Editing a nanobody against the chaperone NapD

Target, NapD from Thalassobaculum (possibly one domain of the protein): MSAECHIASLLIQCRPTALEALAATIGAEPGVEVPITDPTGTLIAMLESPDQGTIADLAHRFTGLAGVLSCNLVFHGIDGEAGQPDPTALAGNGKAEGVDDERA

Starting binder, a 125-residue nanobody: DVQLVESGGGLVQPGGSLRLSCAASGRTSSITITGWFRQAPGKEREFVVAIFSNGNTADAVSLEGRFTISRDNAKNTVYLQINSLRPEDTAVYYCASPTFGRDSSGRLRKAGDYWGQGTLVTVSS

This is the structural model for those sequences.
Amino acid sequence: MSAECHIASLLIQCRPTALEALAATIGAEPGVEVPITDPTGTLIAMLESPDQGTIADLAHRFTGLAGVLSCNLVFHGIDGEAGQPDPTALAGNGKAEGVDDERA
Amino acid sequence: DVQLVESGGGLVQPGGSLRLSCAASGRTSSITITGWFRQAPGKEREFVVAIFSNGNTADAVSLEGRFTISRDNAKNTVYLQINSLRPEDTAVYYCASPTFGRDSSGRLRKAGDYWGQGTLVTVSS
């Protein structure tokens, strides 16, 4: 059971002609999803990792891919509350467990 | 589950403005990103703009900054302000939120996408 999980989003701008290949390459990386692409040259990648160093390494690697013009970290959060309460007395959304492994 | 409901579409003149709303309900704590997409008649759906749970945004380059996204956390509602409307902005606008969960090995994976039913924006001269 992991104590924390870093979740990050990268805004990647690229040459439009490289978009399809970049989406495939980036999305094939373990722990990476590419939920949003735009054919004029924008991708949003979502990354998960046990530490920020791995996220930084991936961002560095993606910046170096052919056709990438920029790669910027636009979101970073830590999901460390898998299957357990936060002082989740917070919102009372019923199950504001931010959460997690309900599928297991 | 998460439910998304768009509203605010309608008929407007070129140069006008509209504000679209995307109200989220249900297990909204799983939402880290909400995006707006649009689909014009006869075209593929295209990305417009997105907002992350920390307030950062990302937009499609071709839209020239005419689209502004914001969020009211108290209402679990994301807004899309569309300014300087043009006939080519005529489309059904959808909001969507990918959600994430963990697989049996504990790794984060995309669990699904929640989409609203869409709201029609018509820009006519």

The site lay mainly on the target's strands, with a hydrophobic stretch (Leu11, Ile36, Ile44, Met46, Val74, Phe75) and the acidic Glu33, Glu48 and Asp79 nearby. Structures and outcomes were all computed rather than measured, with each edit's effect inferred from a predicted interface. Residues are numbered sequentially along each chain, without an antibody numbering scheme. Each round edited the incumbent, the best binder so far.

Round 1 tried A58P + G101A. Binder Ala58, in CDR2, rested on target Leu11, while Gly101 in CDR3 had no regular partner. What the pair did, basically, was reduce predicted binding. The variant could not be placed reliably, so its contacts were unknown. Both edits restrict the backbone, which may have strained the loops.

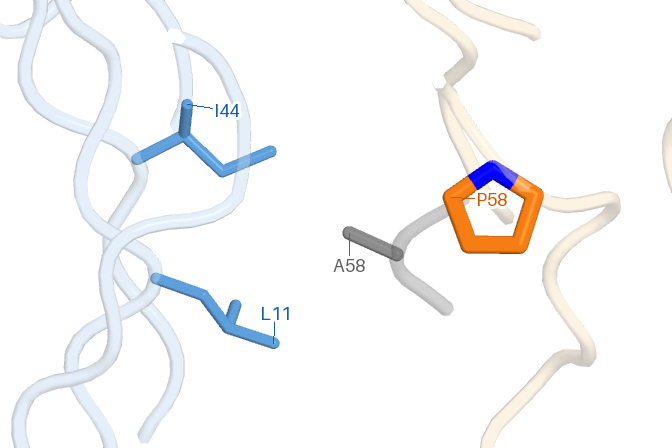
A58P overlaid on the earlier pose near target Leu11 and Ile44, with the old side chain gray, the new one orange and target residues blue. These views use one predicted model apiece and draw its polar contacts as dashes; the text counts only contacts that most of the models share.

Round 2 tried R27Q + I33L in CDR1. Arg27 made no lasting contact, and Ile33 lay against target Ile36 and Ile44. The variant was predicted to bind about as well as the incumbent, which stayed. Gln27 also went unpartnered. In a shifted pose, Leu33 kept only target Ile36, and binder Lys110 left target Glu33. A similarly sized aliphatic side chain seemed tolerable at 33.

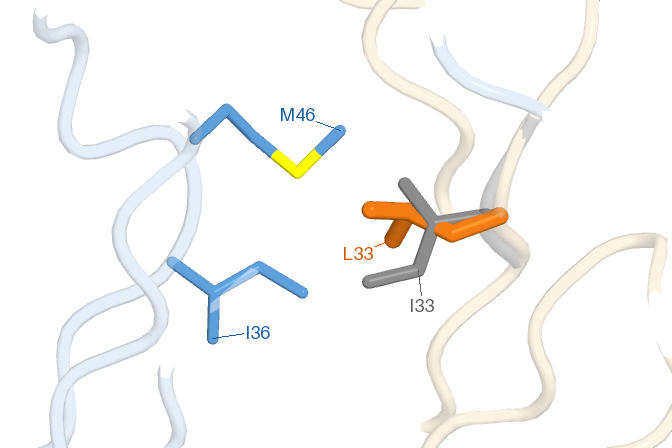
I33L near target Ile36 and Met46, with the old binder laid onto the new pose.

Round 3 tried N56T + A58E in CDR2. Asn56 sat against target Val74 and hydrogen-bonded to its backbone, and Ala58 met target Leu11. The variant's predicted affinity sank below the incumbent's, and no dependable pose emerged. Threonine may have been too short for the hydrogen bond, and glutamate would have put a charge beside a leucine.

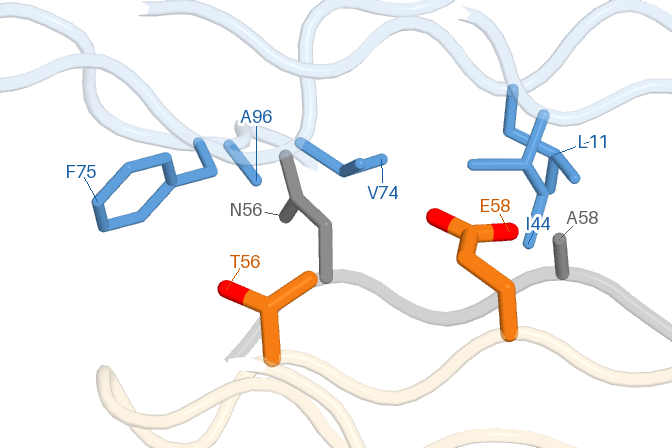
N56T + A58E near target Leu11, Val74 and Phe75.

Round 4 tried T32Y + N54H. Thr32 in CDR1 only grazed target Met46, while Asn54 in CDR2 touched target Phe75 and hydrogen-bonded to the Val74 backbone. The model said the pair strengthened the interface, and it became the incumbent. The pose shifted, with Tyr32 lying on target Met46 and hydrogen-bonding to Asp79. His54 kept the Phe75 contact but not the backbone bond. The rings probably covered this hydrophobic surface better, though neither was tested alone.

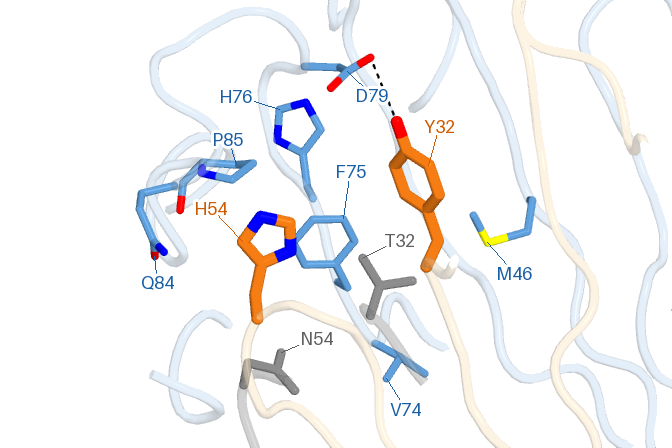
T32Y + N54H near target Met46, Phe75 and Asp79.

Round 5 tried A58M + R102K. Ala58 now touched target Leu11 and Val74, and Arg102 in CDR3 formed a salt bridge with target Glu48, in place of its original partner Asp79. Predicted binding worsened sharply, leaving the pose uncertain. Methionine may have crowded a spot suited to alanine, and lysine keeps the charge but lacks arginine's reach and paired hydrogen bonds.

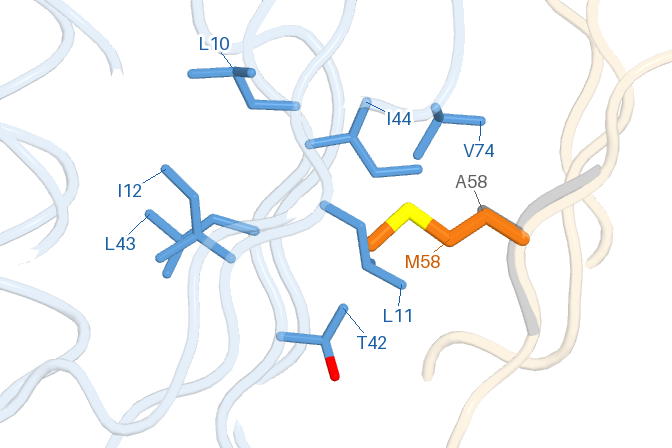
A58M overlaid on the earlier pose near target Leu11, Ile44 and Val74.

Round 6 tried R102K + R107N in CDR3. Arg102 paired with target Glu48, and Arg107 brushed target Glu29 through Val32, as well as Glu48. The net effect was to reduce predicted binding, with no trustworthy placement. The drop was smaller than in round 5, which shared R102K, suggesting that A58M had been costlier than R107N.

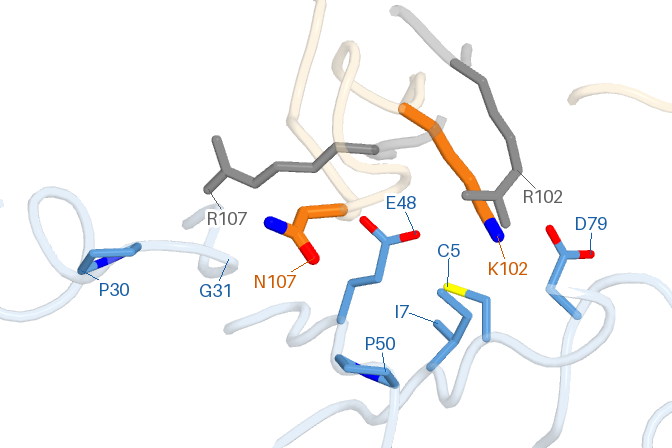
R102K + R107N overlaid on the earlier pose near target Pro30, Gly31 and Glu48.

Round 7 tried H54Y + R102A. His54 leaned on target Phe75, and Arg102 held the bridge to target Glu48. The variant was modelled as a much weaker binder than the incumbent, and its position was unresolved. Alanine cannot form a salt bridge, a plausible cause that left the effect of the larger ring at 54 unknown.

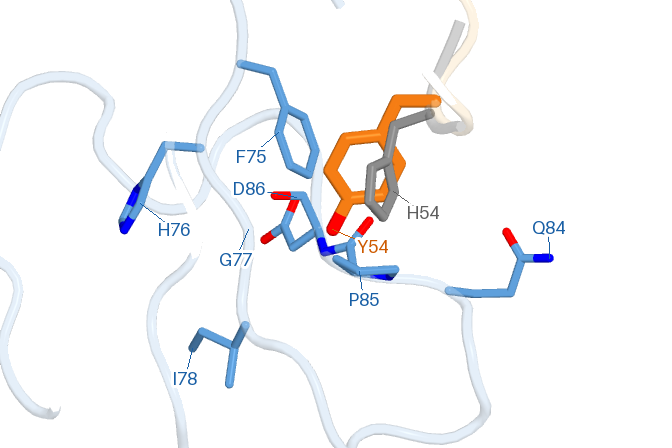
H54Y overlaid on the earlier pose near target Phe75 and Pro85.

Round 8 tried Y32H + R107K. Tyr32 covered target Met46 and hydrogen-bonded to Asp79, while Arg107 skimmed the target around Pro30 and Glu48. Expected affinity fell below the incumbent's, without a clear binding geometry. The smaller, more polar histidine may have suited methionine less well, although the lysine could also have contributed.

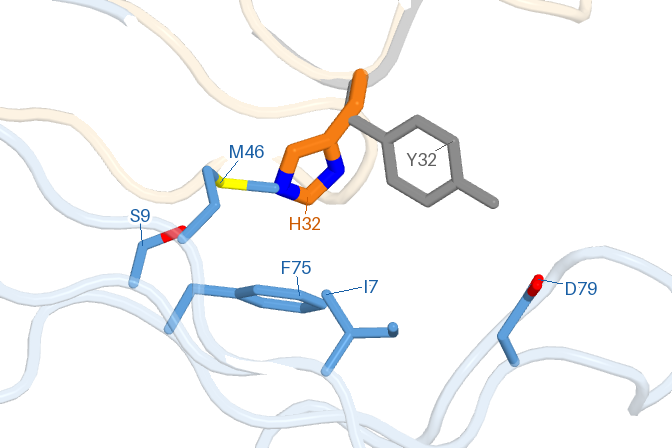
Y32H overlaid on the earlier pose near target Met46, Phe75 and Asp79.

Round 9 tried R102Q + R107K, replacing the arginine that bridged to target Glu48 and the one that lightly touched it. The model said this greatly weakened the interface, and it settled on no pose. Glutamine can hydrogen-bond but is neutral, so the result fitted a need for charge at 102.

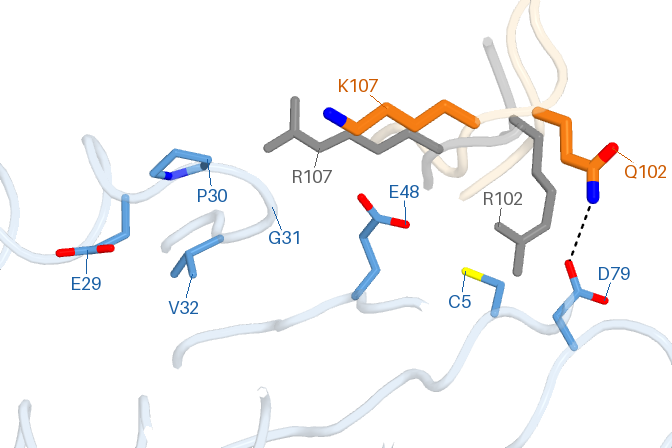
R102Q + R107K near target Glu29, Glu48 and Asp79.

Round 10 tried I33L + A50D + F100A. Ile33 touched target Ile36 and Ile44, Ala50 in CDR2 just reached Ile44, and Phe100 in CDR3 lay across target Glu33, Pro35 and Met46. Computed binding worsened greatly, and no contacts could be assigned. Since I33L had appeared tolerable earlier, the likelier causes were a charge beside Ile44 and the loss of a broad ring.

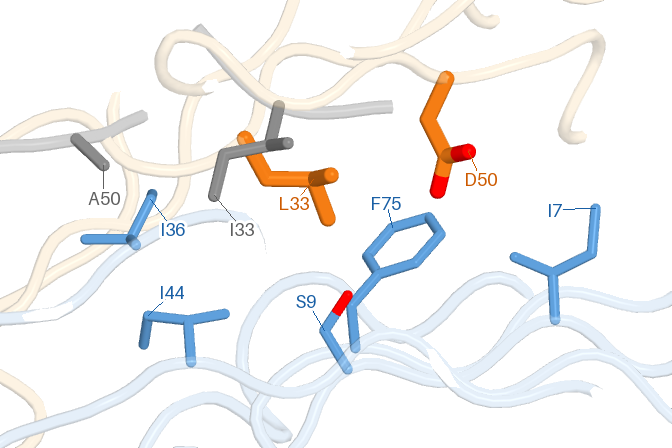
I33L + A50D near target Ile36 and Ile44.

Round 11 tried N56R + P98E + F100Y. Asn56 bonded to the target's Val74 backbone and touched Val74 and Phe75. In CDR3, Pro98 met target Pro35, and Phe100 spanned target Glu33, Pro35 and Met46. What the three did was cut predicted binding steeply, with no credible pose. All brought charge or polarity to largely nonpolar contacts, but their effects could not be separated.

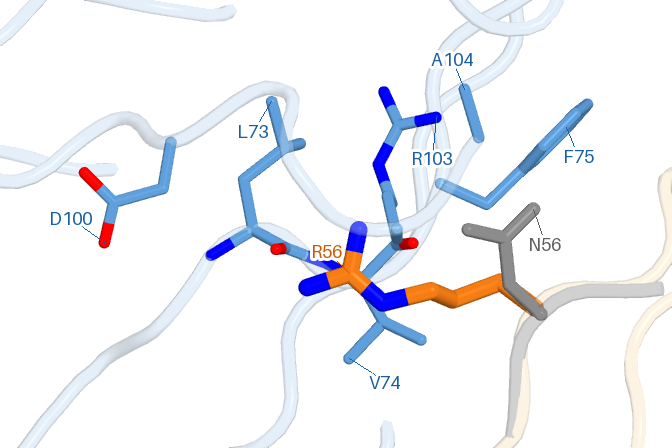
N56R overlaid on the earlier pose near target Val74 and Phe75.

Round 12 tried N56D + R102P + R107F. Asn56 hydrogen-bonded to the target's Val74 backbone, Arg102 bridged to target Glu48, and Arg107 grazed the target near Pro30. The variant was predicted to be a far weaker binder and could not be placed with confidence. Aspartate lacks asparagine's hydrogen-bond donor, and both arginines were gone from beside an acidic patch, so several causes were plausible.

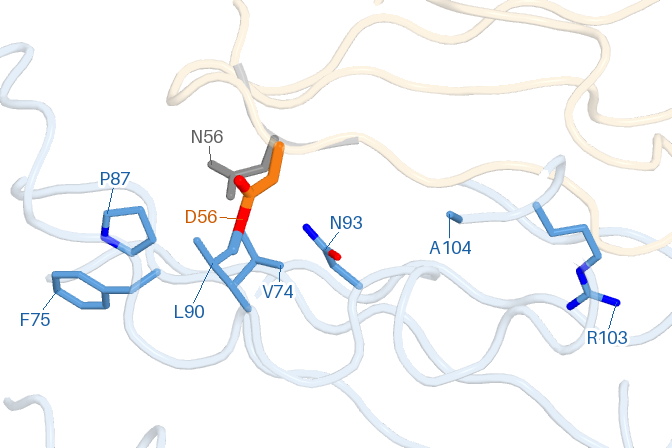
N56D near target Val74 and Phe75.

Round 13 tried I33F + R109D. Ile33 sat against target Ile36 and Ile44, and Arg109 in CDR3 had slight contact with target Glu33. Modelled affinity dropped below the incumbent's, and the pose was doubtful. Phenylalanine may have been too bulky where leucine had fitted, or aspartate may have repelled the glutamate.

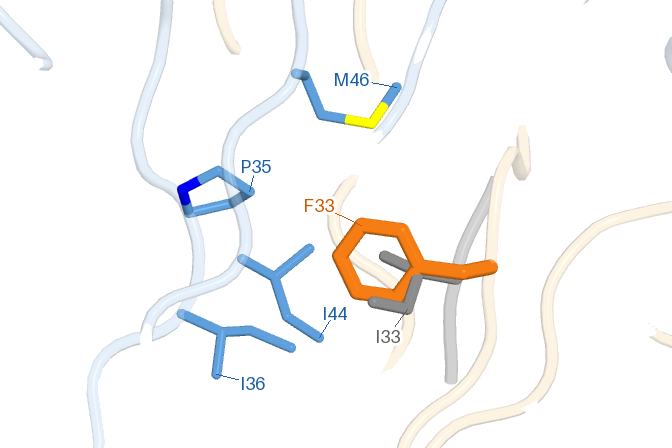
I33F near target Ile36, Ile44 and Met46.

Round 14 tried A50P + T57S in CDR2. Ala50 and Thr57 made only glancing contact with target Ile44 and Val74, respectively. The model said the pair weakened the interface, and it offered no firm placement. Such light contacts did not explain the loss, though proline may have distorted the binder's backbone.

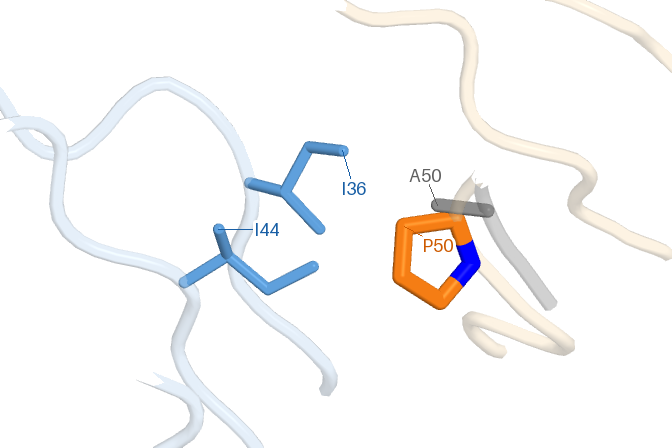
A50P overlaid on the earlier pose near target Ile36 and Ile44.

Round 15 tried R107F + L108G in CDR3. Arg107 brushed the target around Pro30, while Leu108 pressed on target Ile7 and Glu48 and bonded to Glu48 through its own backbone. Predicted binding worsened, with no reliable complex to inspect. Glycine removed the leucine's packing surface and may have loosened the loop, while phenylalanine removed a charge near the acids.

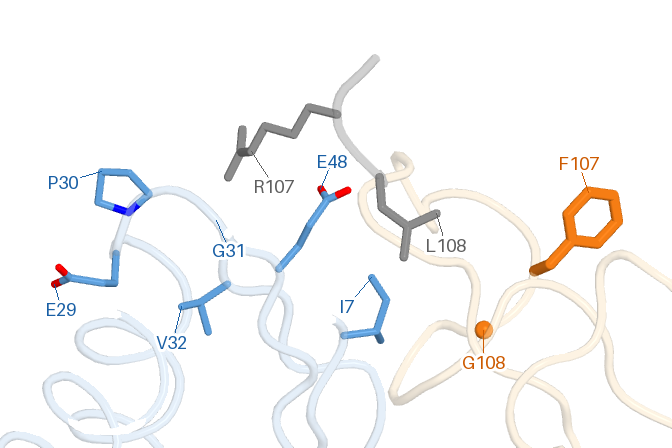
R107F + L108G overlaid on the earlier pose near target Ile7, Pro30 and Glu48.

Round 16 tried Y32F + F52Y. Tyr32 lay on target Met46 and bonded to Asp79, and Phe52 in CDR2 touched target Ser9, Ile44, Val74 and Phe75. The effect was a large boost in predicted binding, and the variant became the incumbent. In a shifted pose, Phe32 gave up the Asp79 bond and nestled among target Met46, Phe75 and Pro85 through Pro87. Tyr52 left Ile44, kept its other partners and hydrogen-bonded to Ser9.

Elsewhere, binder Phe100 and Leu108 reached target Pro87, and binder Lys110 bonded to the target's Pro35 backbone. Binder Ile33 and Asn56 lost their packing against target Ile36 and Val74, respectively. Plausibly, one hydroxyl left a largely nonpolar cluster while the other found a polar partner, but the credit belonged to the pair.

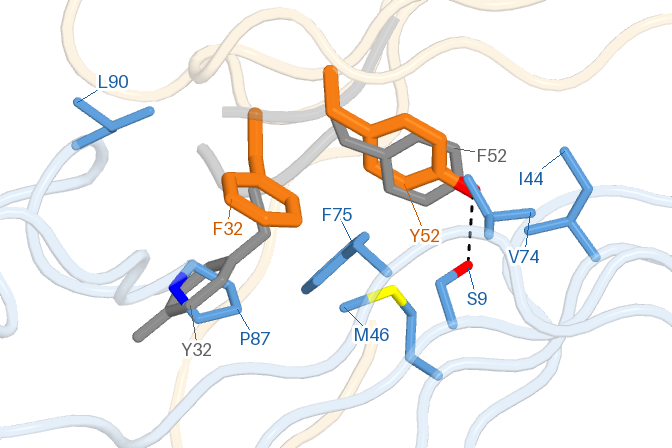
Y32F + F52Y near target Ser9, Met46, Phe75 and Pro87.

Round 17 tried T28K + K110V + A111I. Thr28 in CDR1 and Ala111 in CDR3 had no persistent contacts, while Lys110 touched target Pro35 and bonded to its backbone. The variant was predicted to be a stronger binder and took over as the incumbent. Val110 lay against target Glu33 and Pro35, with its own backbone hydrogen-bonded to Glu33. Lys28 only grazed target Leu90 and Ala91, and Ile111 found no partner. Valine's compact shape and preference for extended backbone may have helped, though it was not tested alone.

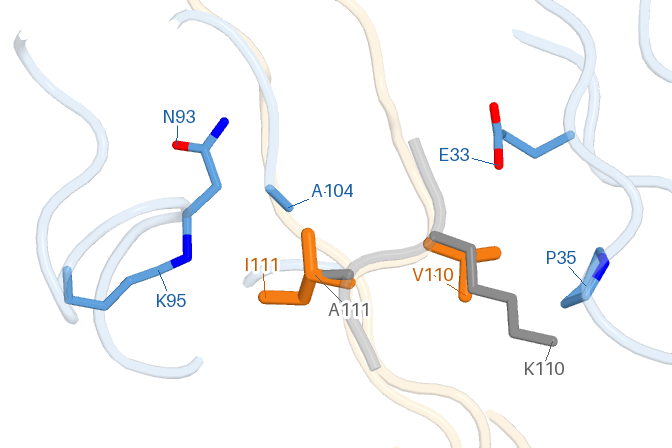
K110V + A111I near target Glu33 and Pro35.

Round 18 tried K28T + F32G + V110R. Lys28 skimmed target Leu90 and Ala91, Phe32 sat among target Met46, Phe75, Pro85 and Pro87, and Val110 met target Glu33 and Pro35. Predicted affinity fell far below the incumbent's. The pose shifted, Thr28 and Gly32 made no stable contact, and binder His54 lost target Pro85. Arg110 touched target Pro35 and bonded to its backbone, much as lysine had. Because 28 and 110 had roughly returned to their round 16 state, the missing ring at 32 was the likeliest main cause.

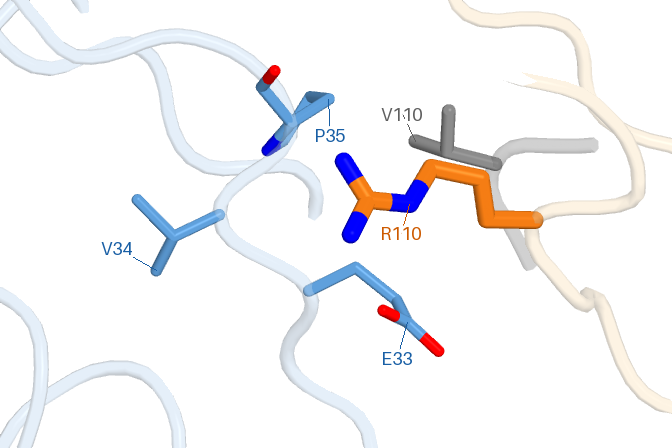
V110R near target Glu33, Val34 and Pro35.

The best design came from round 17 and carried T28K + T32F + F52Y + N54H + K110V + A111I. It was predicted to bind far better than the start, with moderate confidence in the interface.

Final binder: DVQLVESGGGLVQPGGSLRLSCAASGRKSSIFITGWFRQAPGKEREFVVAIYSHGNTADAVSLEGRFTISRDNAKNTVYLQINSLRPEDTAVYYCASPTFGRDSSGRLRVIGDYWGQGTLVTVSS

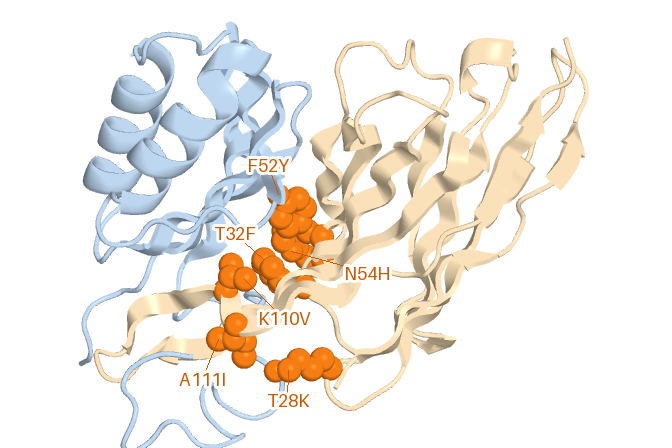
The final complex, with the target pale blue, the binder pale orange and side chains that differ from the start as orange spheres.

The predictions favored a binder that set rings around target Met46, Phe75, Pro85 and Pro87: phenylalanine at 32 and 100, and histidine at 54. Beside them, tyrosine at 52 supplied a hydroxyl for target Ser9, and asparagine at 56 bonded to the target's Val74 backbone. Modest nonpolar side chains suited the rest of the hydrophobic surface, with binder Ile33 on target Ile36, Ala58 on target Leu11, Leu108 on target Pro87, and Pro98 and Val110 on target Pro35. The target's acids were met by arginines, Arg102 at Glu48 and Arg109 at Glu33. The unedited framework added contacts along target Ile36 through Ile44.

The predictions disfavored replacing binder Arg102, even with lysine, as well as replacing Asn56, enlarging Ala58, stripping the rings from 32 or 100, and putting acids or proline at 50 or 58. Every round combined edits, so these preferences were inferences, best supported where different substitutions at one position agreed.